# Side-chain swaps in a minibinder against a bacterial response regulatory domain

## The starting design and its site

The starting design is a helical minibinder of 91 residues, set against a largely acidic surface of a bacterial response regulatory domain-containing protein.

Target sequence: MGGDEGNDAQAGRLRVLIVDDSRDDAELAELALRDAGLAVETRRVHGETGLAEALEAFAPRVVLSDVNLPGFSGAEALALTRRLRPDVPVVFMTGSVYGLPGEVLPEGDALVYKDELEKLPATLREVLDARARGVG

Starting binder sequence: MREAIEALEEYARHLEEAERRGVTPQDVQIIRQMYRDSSLHLLRRPSEAARQGYHKLIERLDKARRGGRNDARGYREAVEEIIRELRRASQ

Modelled complex:
């Protein structure tokens, strides 16, 4: 029995709060996590009010945030999360398609490109392990 | 599987057009949406071939990006290869 397998089974369902105005992008992220065998529970929000409410009511263990949201930037999502739930890491997702990446990226706990979502499970584990390392 | 192949074929067609005329900012957005749509079709109805197609799509696009390609050709060639592989798997 591998340590990785035991850790996944002991973690239970990972609550992932997705801040993205695209239902399809949020669904793809969830499916990529499940394809990698990660047991997740997801909720999608797309604005300041929804994020603030979900940080409390859904009580996520990690936030996945789009970098660019209409009327609510990734930097604002990061700042709000840091203020309301400083214990919850924020991982940014960016739509890096061939060509220019666009805007300046905020500094979160990690970043994953939306066309490299197979890296998402390992990225989530790394940021969560980093937060838990205060114990180890 | 048919829906995933059709989505990838549409993706390849747009990449071919962008390769011919040059990529515009509008094309970048469309290409991202088509990548997302193709990936969703591959993962929503998982068969072994569809899951393998999704992983190969990611791998090929990553290779094209890391190779310094800033045009649509690398992405189109990767997508067309995945289409061929998916068609062979459905025989």
């Amino acid at each position: 029995m591998g340590g990785d397998e035991g850790n996944d089974a002991q973690a239970g369902r990972l609550r992932v709060l997705i801040v993205d105005d695209s239902r399809d992008d949020a669904e793809l992220a969830e499916l990529a996590l499940r394809d990698a065998g990660l047991a997740v529970e997801t909720r999608r929000v797309h604005g300041e009010t929804g994020l603030a409410e979900a940080l409390e009511a859904f009580a996520p263990r990690v936030v996945l945030s789009d970098v660019n949201l209409p009327g609510f930037s990734g930097a604002e999502a990061l700042a709000l999360t840091r203020r309301l739930r400083p214990d919850v890491p924020v991982v940014f997702m960016t739509g890096s398609v061939y060509g220019l990446p666009g805007e300046v990226l905020p500094e979160g706990d990690a970043l994953v490109y939306k066309d490299e979502l197979e890296k998402l499970p390992a990225t989530l584990r790394e940021v969560l392990d980093a937060r838990a390392r205060g114990v180890g | 599987m048919r829906e995933a192949i059709e989505a990838l074929e549409e993706y390849a067609r747009h990449l071919e057009e962008a390769e011919r005329r040059g990529v515009t900012p509008q094309d970048v957005q469309i290409i991202r949406q088509m990548y997302r749509d193709s990936s969703l079709h591959l993962l929503r109805r998982p068969s072994e071939a569809a899951r393998q197609g999704y992983h190969k799509l990611i791998e090929r696009l990553d290779k094209a990006r890391r190779g310094g390609r800033n045009d649509a050709r690398g992405y189109r060639e990767a997508v067309e290869e995945i289409i061929r592989e998916l068609r062979r798997a459905s025989q």

Binder helix 2 lays Leu40 and Leu43 against target Leu28 and Leu31, while its Arg36 and Arg44 pair with the acidic cluster of target Asp24, Asp25 and Glu27. Helix 3 runs from target Asp35 to a second cluster, Asp115, Glu116 and Glu118. Helices 2 and 4 also meet the target loop bearing Gly95, Val97 and Tyr98. All structures and outcomes here are computed from predicted interfaces, and none is measured. Each candidate is compared with the current lead, initially the starting design.

## The Val97 loop and the acidic clusters

The candidate p.Tyr75Trp is far less likely to bind, by the model. Tyr75, on binder helix 4, rests against target Tyr98, whereas the tryptophan variant cannot be placed reliably on the target. The larger indole may not fit where a single ring does.

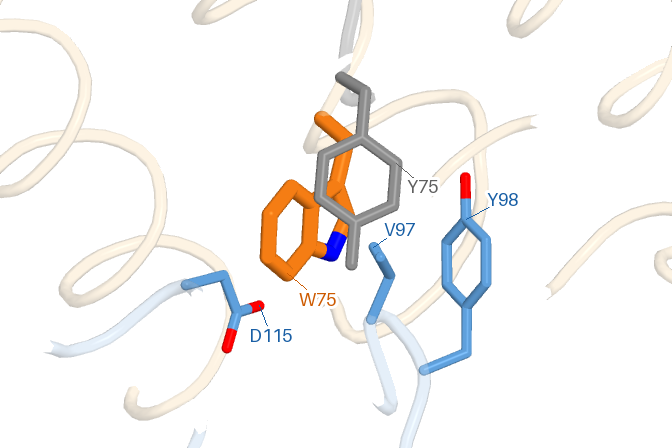
The p.Tyr75Trp swap, with the old side chain in gray, the new one in orange, and target Val97, Tyr98 and Asp115 in blue. Dashes in these pictures mark polar contacts in a single prediction; the description keeps to bonds found in a majority of the models.

With p.Ile31Ser, the model rates binding as less likely. Ile31, on binder helix 2, has no consistent target partner, so lost contacts do not explain the variant's uncertain placement. A small polar serine may remove hydrophobic packing that supports the helix.

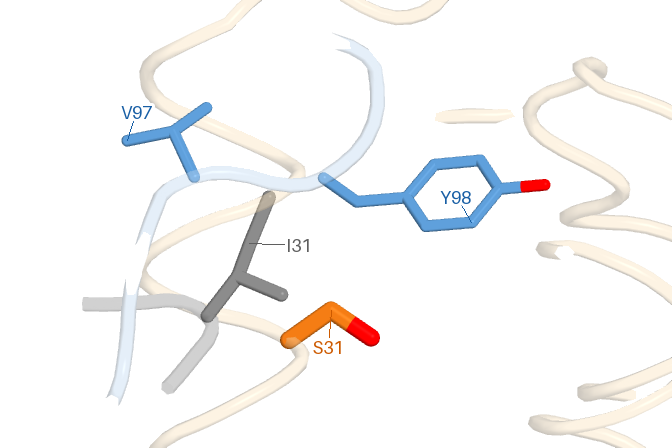
The p.Ile31Ser swap, shown with target Val97 and Tyr98.

The pair p.Tyr35Phe + p.Ile58Arg lowers the predicted likelihood of binding. Binder Tyr35, on helix 2, lies against target Asp115 and hydrogen-bonds to its backbone, while Ile58, on helix 3, presses on target Glu118. The swaps remove a hydroxyl and put a long, charged chain in place of a compact hydrophobic one. No dependable complex emerges, and this candidate alone cannot separate their effects.

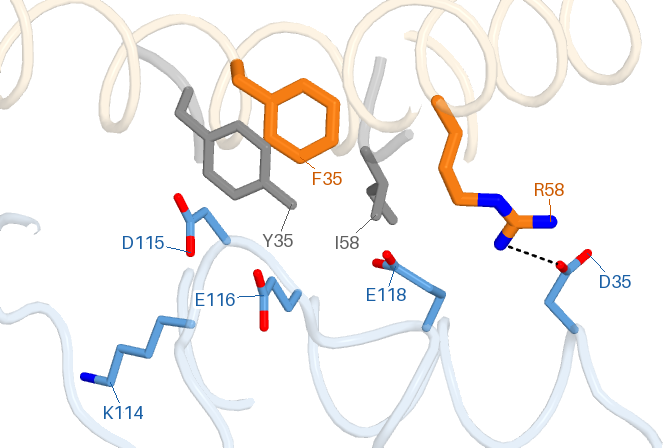
The p.Tyr35Phe + p.Ile58Arg swaps with target Asp35, Lys114, Asp115, Glu116 and Glu118.

Binding becomes much less likely in the model with p.Arg44Phe. Binder Arg44 forms salt bridges from helix 2 to target Asp24 and Glu27. Phenylalanine offers these carboxylates neither charge nor a side-chain hydrogen bond, which probably explains why the variant finds no clear position.

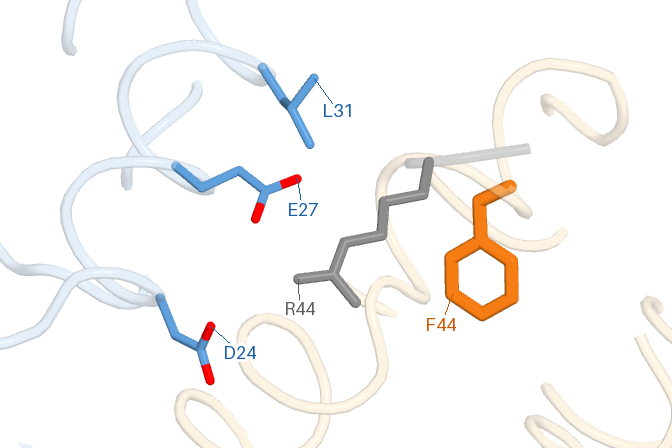
The p.Arg44Phe variant laid onto the earlier design's pose, with target Asp24, Glu27 and Leu31.

The candidate p.Arg36Gln + p.Asn70Leu is predicted to be far less likely to bind. Binder Arg36 lies across target Asp24 and Asp25 and pairs with the latter, while Asn70, in a binder loop, only grazes target Tyr98. The new complex is poorly defined. Neutral glutamine cannot keep the salt bridge, a plausible cause, although the loop swap may contribute.

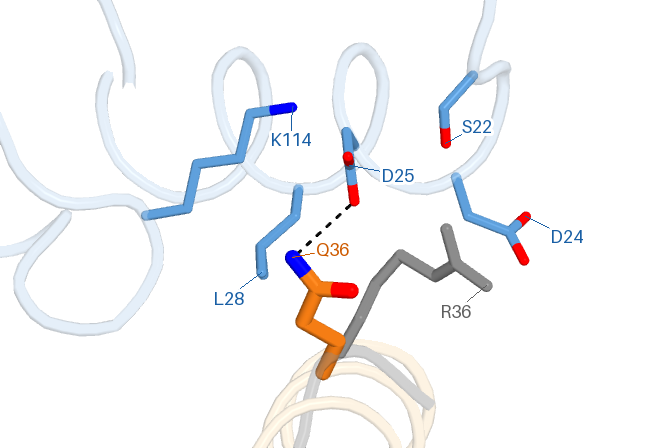
The p.Arg36Gln swap with target Ser22, Asp24, Asp25, Leu28 and Lys114.

By the model, p.Arg32Trp makes the design less likely to bind. Arg32, on binder helix 2, sits against target Gly95 and Val97, and with tryptophan the docking becomes uncertain. A broad, rigid ring may be hard to accommodate so close to the loop.

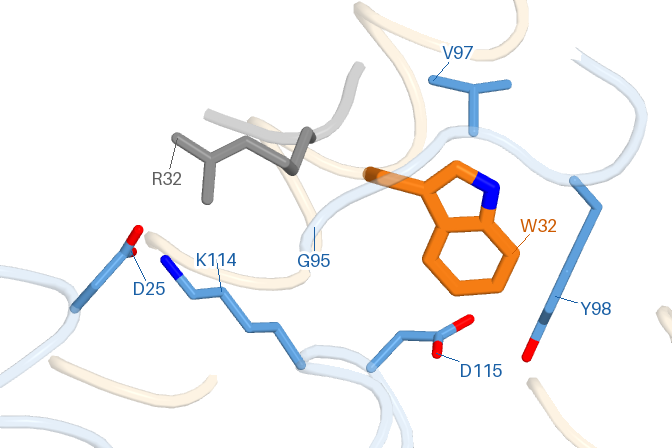
The p.Arg32Trp swap with target residues including Gly95, Val97 and Tyr98.

At the same position, p.Arg32Ser is more likely to bind, according to the model. Serine trades arginine's packing for a hydrogen bond to the backbone of target Gly95. Elsewhere, binder Arg36 gains contact with target Lys114, and binder Arg65 hydrogen-bonds to the backbone of target Asp115. Taken with the tryptophan result, this suggests that a small polar residue lets the binder settle against the loop. This candidate becomes the current lead.

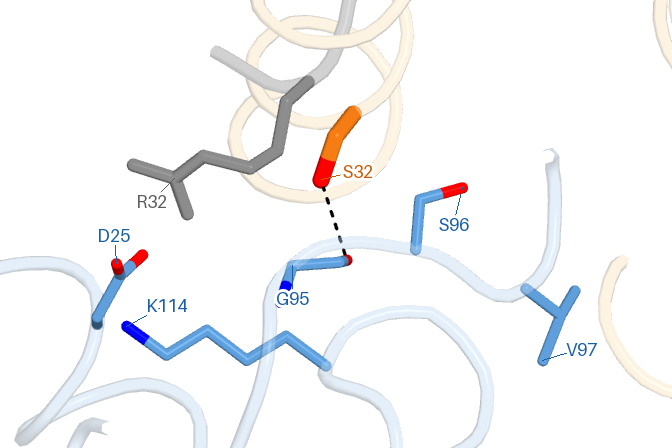
The p.Arg32Ser swap with target residues including Gly95, Ser96 and Val97.

## The surface from Asp35 to Asp115

On this background, p.Tyr54His leaves the design far less likely to bind in the prediction. Tyr54, on binder helix 3, only brushes target Ala32, Asp35 and Glu118, yet the histidine variant has no trustworthy placement. Such light contacts do not account for so large an effect.

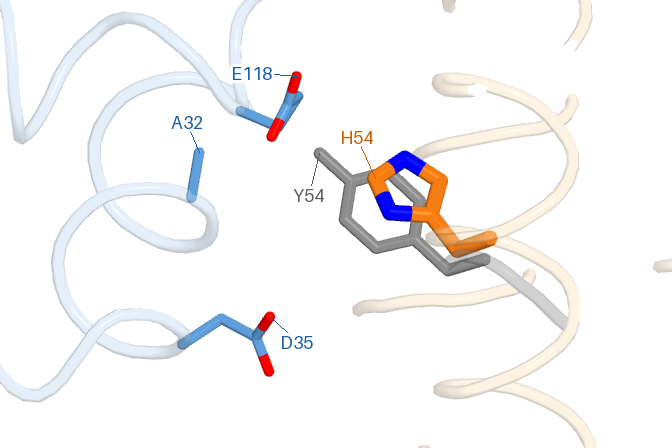
The p.Tyr54His swap with target Ala32, Asp35 and Glu118.

For p.Tyr54Ala, the computed chance of binding falls sharply. Alanine removes the ring altogether, and the complex is again unresolved. Since both smaller residues fare badly, tyrosine may fill space that supports the binder's helices or their fit to the target.

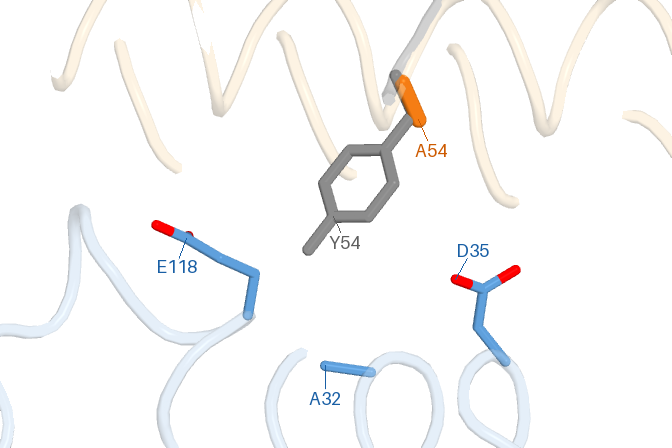
The p.Tyr54Ala variant laid onto the earlier design's pose, with target Ala32, Asp35 and Glu118.

The model finds p.Arg44Lys + p.Arg51Val much less likely to bind. In the current lead, Arg44 bridges target Asp24 and Glu27, and Arg51, on helix 3, holds target Asp35 through a salt bridge and a backbone hydrogen bond. Lysine keeps the charge but lacks arginine's forked tip, and valine supplies neither. Either swap could underlie the uncertain docking.

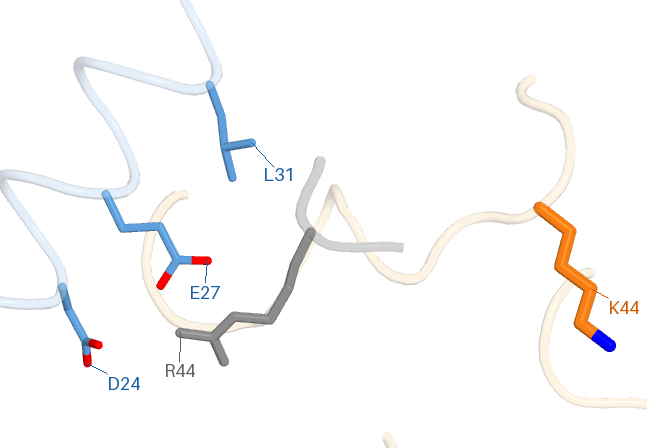
The p.Arg44Lys swap, with the variant laid onto the earlier design's pose beside target Asp24, Glu27 and Leu31.

Taken alone, p.Tyr35Phe is about as likely to bind as the current lead, by the model. Phenylalanine keeps the packing against target Asp115 and loses the backbone hydrogen bond, so the hydroxyl appears dispensable. This points toward p.Ile58Arg as the liability in the earlier pair, though that candidate lacked Ser32. Tyr35 is retained.

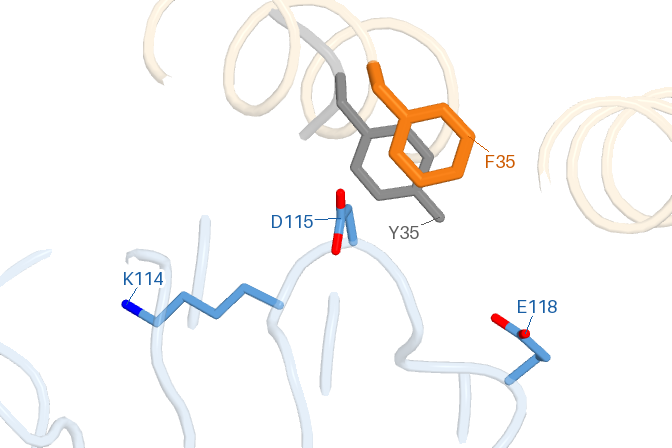
The p.Tyr35Phe swap with target Lys114, Asp115 and Glu118.

With p.Tyr54Ala + p.Asp71Thr, binding is predicted to be far less likely. Binder Asp71 sits in a loop without a regular target partner, Tyr54 loses its lightly contacting ring, and no convincing complex forms. The alanine swap is already very costly alone, and threonine does not rescue it.

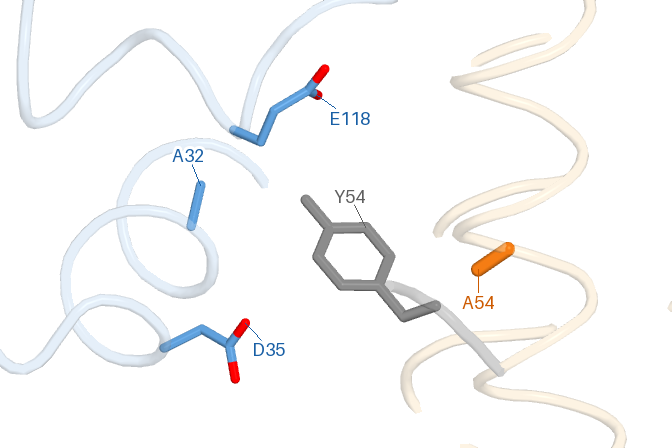
The p.Tyr54Ala swap with target Ala32, Asp35 and Glu118.

The combination p.Arg51Lys + p.Asp71Ser greatly reduces the modelled likelihood of binding. It replaces the binder arginine that engages target Asp35, along with the loop aspartate, and the binder's position becomes ambiguous. Both candidates lacking Arg51 fare poorly, which suggests that its reach and hydrogen bonding matter beyond charge, but each carries a second swap.

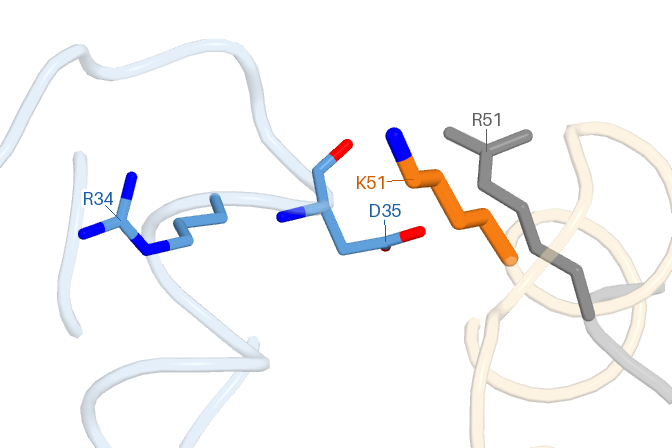
The p.Arg51Lys swap, with the variant laid onto the earlier design's pose beside target Arg34 and Asp35.

## Helix 3 opposite Asp115, Glu116 and Glu118

The candidate p.Arg65Asn is far less likely to bind, by the model. Binder Arg65 lies against target Glu116, forms a salt bridge with it, and hydrogen-bonds to the backbone of target Asp115. The variant cannot be docked with confidence, probably because short, neutral asparagine neither reaches these residues nor complements their charge.

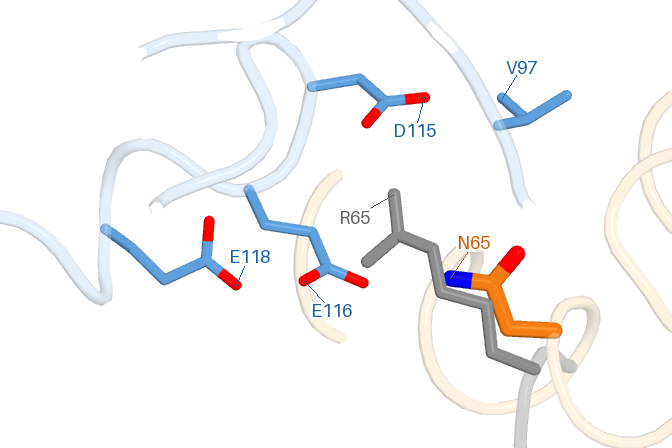
The p.Arg65Asn swap with target Val97, Asp115, Glu116 and Glu118.

One helical turn away, p.Leu61Lys makes the design far more likely to bind in the model. Binder Leu61 has no stable contact with the target, whereas lysine lies along target Asp115 and forms a salt bridge with Glu118. Binder Arg36 also gains contact with Asp115, while binder Ser39 leaves target Leu28 and Arg65 loses its backbone hydrogen bond. A flexible positive side chain in this acidic cluster appears to outweigh those losses. Lys61 joins Ser32 in the current lead.

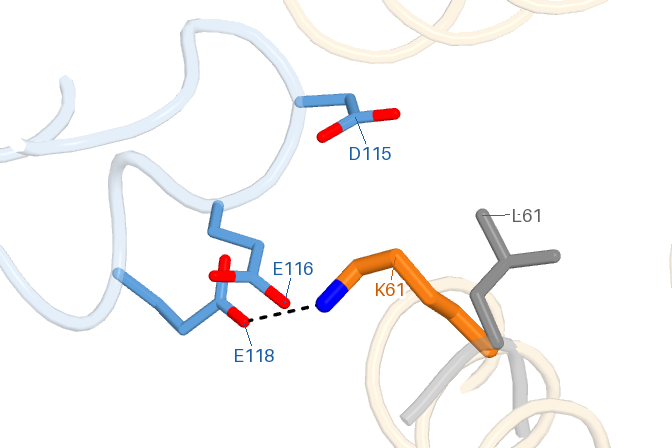
The p.Leu61Lys swap with target Asp115, Glu116 and Glu118.

## Helix 2 and the surroundings of the interface

Adding p.Arg45Asn + p.Arg60Ala raises the predicted likelihood of binding. Neither binder position, 45 in a loop or 60 on helix 3, holds a target contact before or after, although Lys61 gains a hydrogen bond to the backbone of target Asp115. The benefit may be indirect, since asparagine often suits turns and alanine favors helices. Neither swap can be credited alone, and both are carried forward.

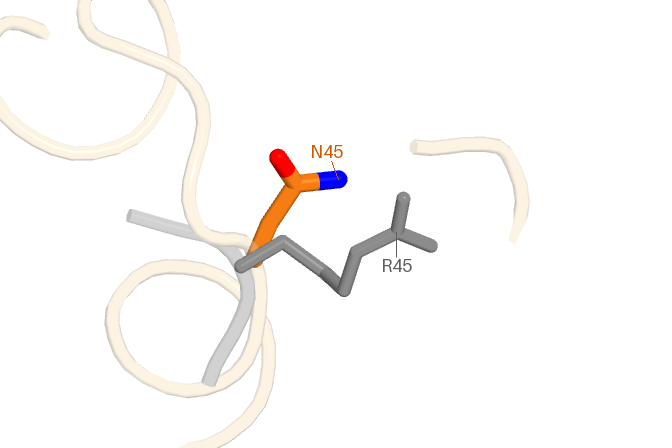
The p.Arg45Asn swap, with no target residue near enough to be drawn.

With p.Leu40Pro, the model judges binding much less likely. Binder Leu40 covers target Asp24, Glu27 and Leu28, while proline retains only Leu28. Binder Arg44 also loses its salt bridge to Asp24 and its packing against Glu27. New contacts from binder Ser32 to target Asp115 and from binder Tyr35 to target Glu118 do not compensate. Proline lacks a backbone amide hydrogen and probably distorts helix 2.

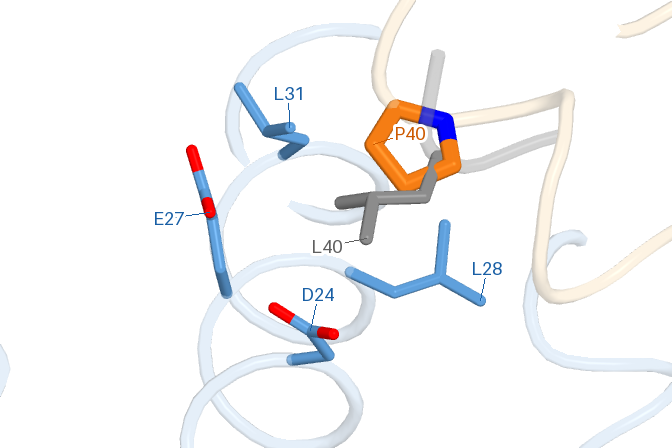
The p.Leu40Pro swap with target Asp24, Glu27, Leu28 and Leu31.

The swap p.Gln29Tyr leaves the computed likelihood of binding essentially unchanged. Gln29, on binder helix 2, skims target Gly95, Val97 and Leu100, and tyrosine makes no lasting contact. The position seems peripheral, and the current lead keeps glutamine.

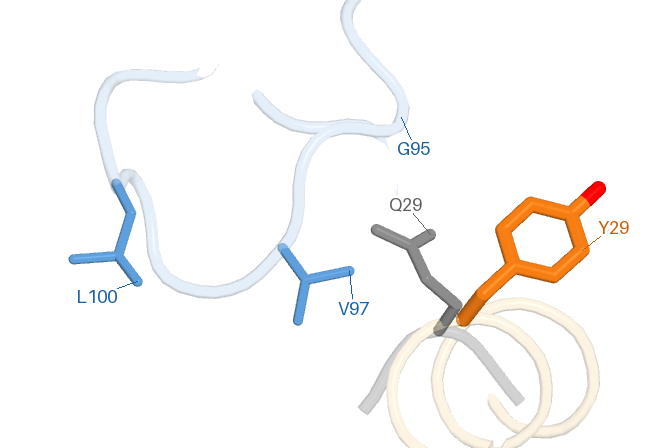
The p.Gln29Tyr swap with target Gly95, Val97 and Leu100.

## The whole interface

The best design of the series carries p.Arg32Ser + p.Arg45Asn + p.Arg60Ala + p.Leu61Lys. By the model, it is far more likely to bind than the starting design, and its interface is predicted with confidence.

Final binder sequence: MREAIEALEEYARHLEEAERRGVTPQDVQIISQMYRDSSLHLLRNPSEAARQGYHKLIEAKDKARRGGRNDARGYREAVEEIIRELRRASQ

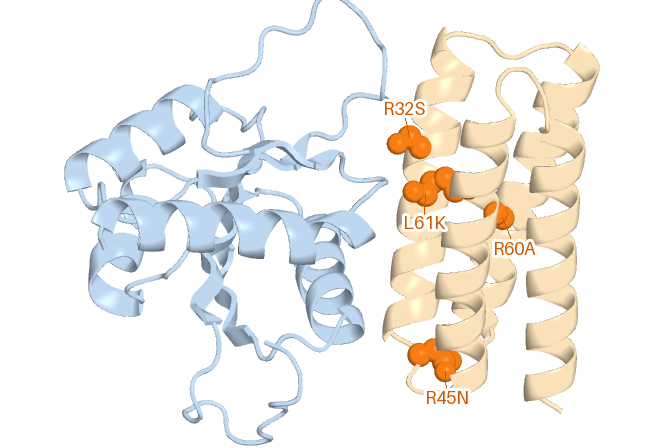
The whole final complex, with the target in pale blue, the binder in pale orange, and side chains that differ from the start as orange spheres.

The predictions favor a binder that surrounds a modest hydrophobic contact with long, positively charged side chains. Binder Leu40 and Leu43 cover target Leu28 and Leu31, with binder Val28 on target Val97 and binder Ile58 against target Glu118. Binder Arg36 and Arg44 meet the target's Asp24, Asp25 and Glu27, while Lys61 and Arg65 meet its Asp115, Glu116 and Glu118. Placement of charge seems to matter more than its total, since the best design sheds two arginines that lack target partners.

The model also favors a small polar residue at binder position 32 and tyrosines at 54 and 75, and accepts either tyrosine or phenylalanine at 35. Arg51 is probably worth keeping. Ser32, Arg51 and Tyr75 are not among the steady contacts of the final complex, where binder Tyr54 and His55 engage target Asp35, so their value rests on the earlier comparisons. The predictions argue against neutral replacements for the salt-bridging arginines, tryptophan beside the target's Val97 loop, smaller residues at position 54, and proline within helix 2.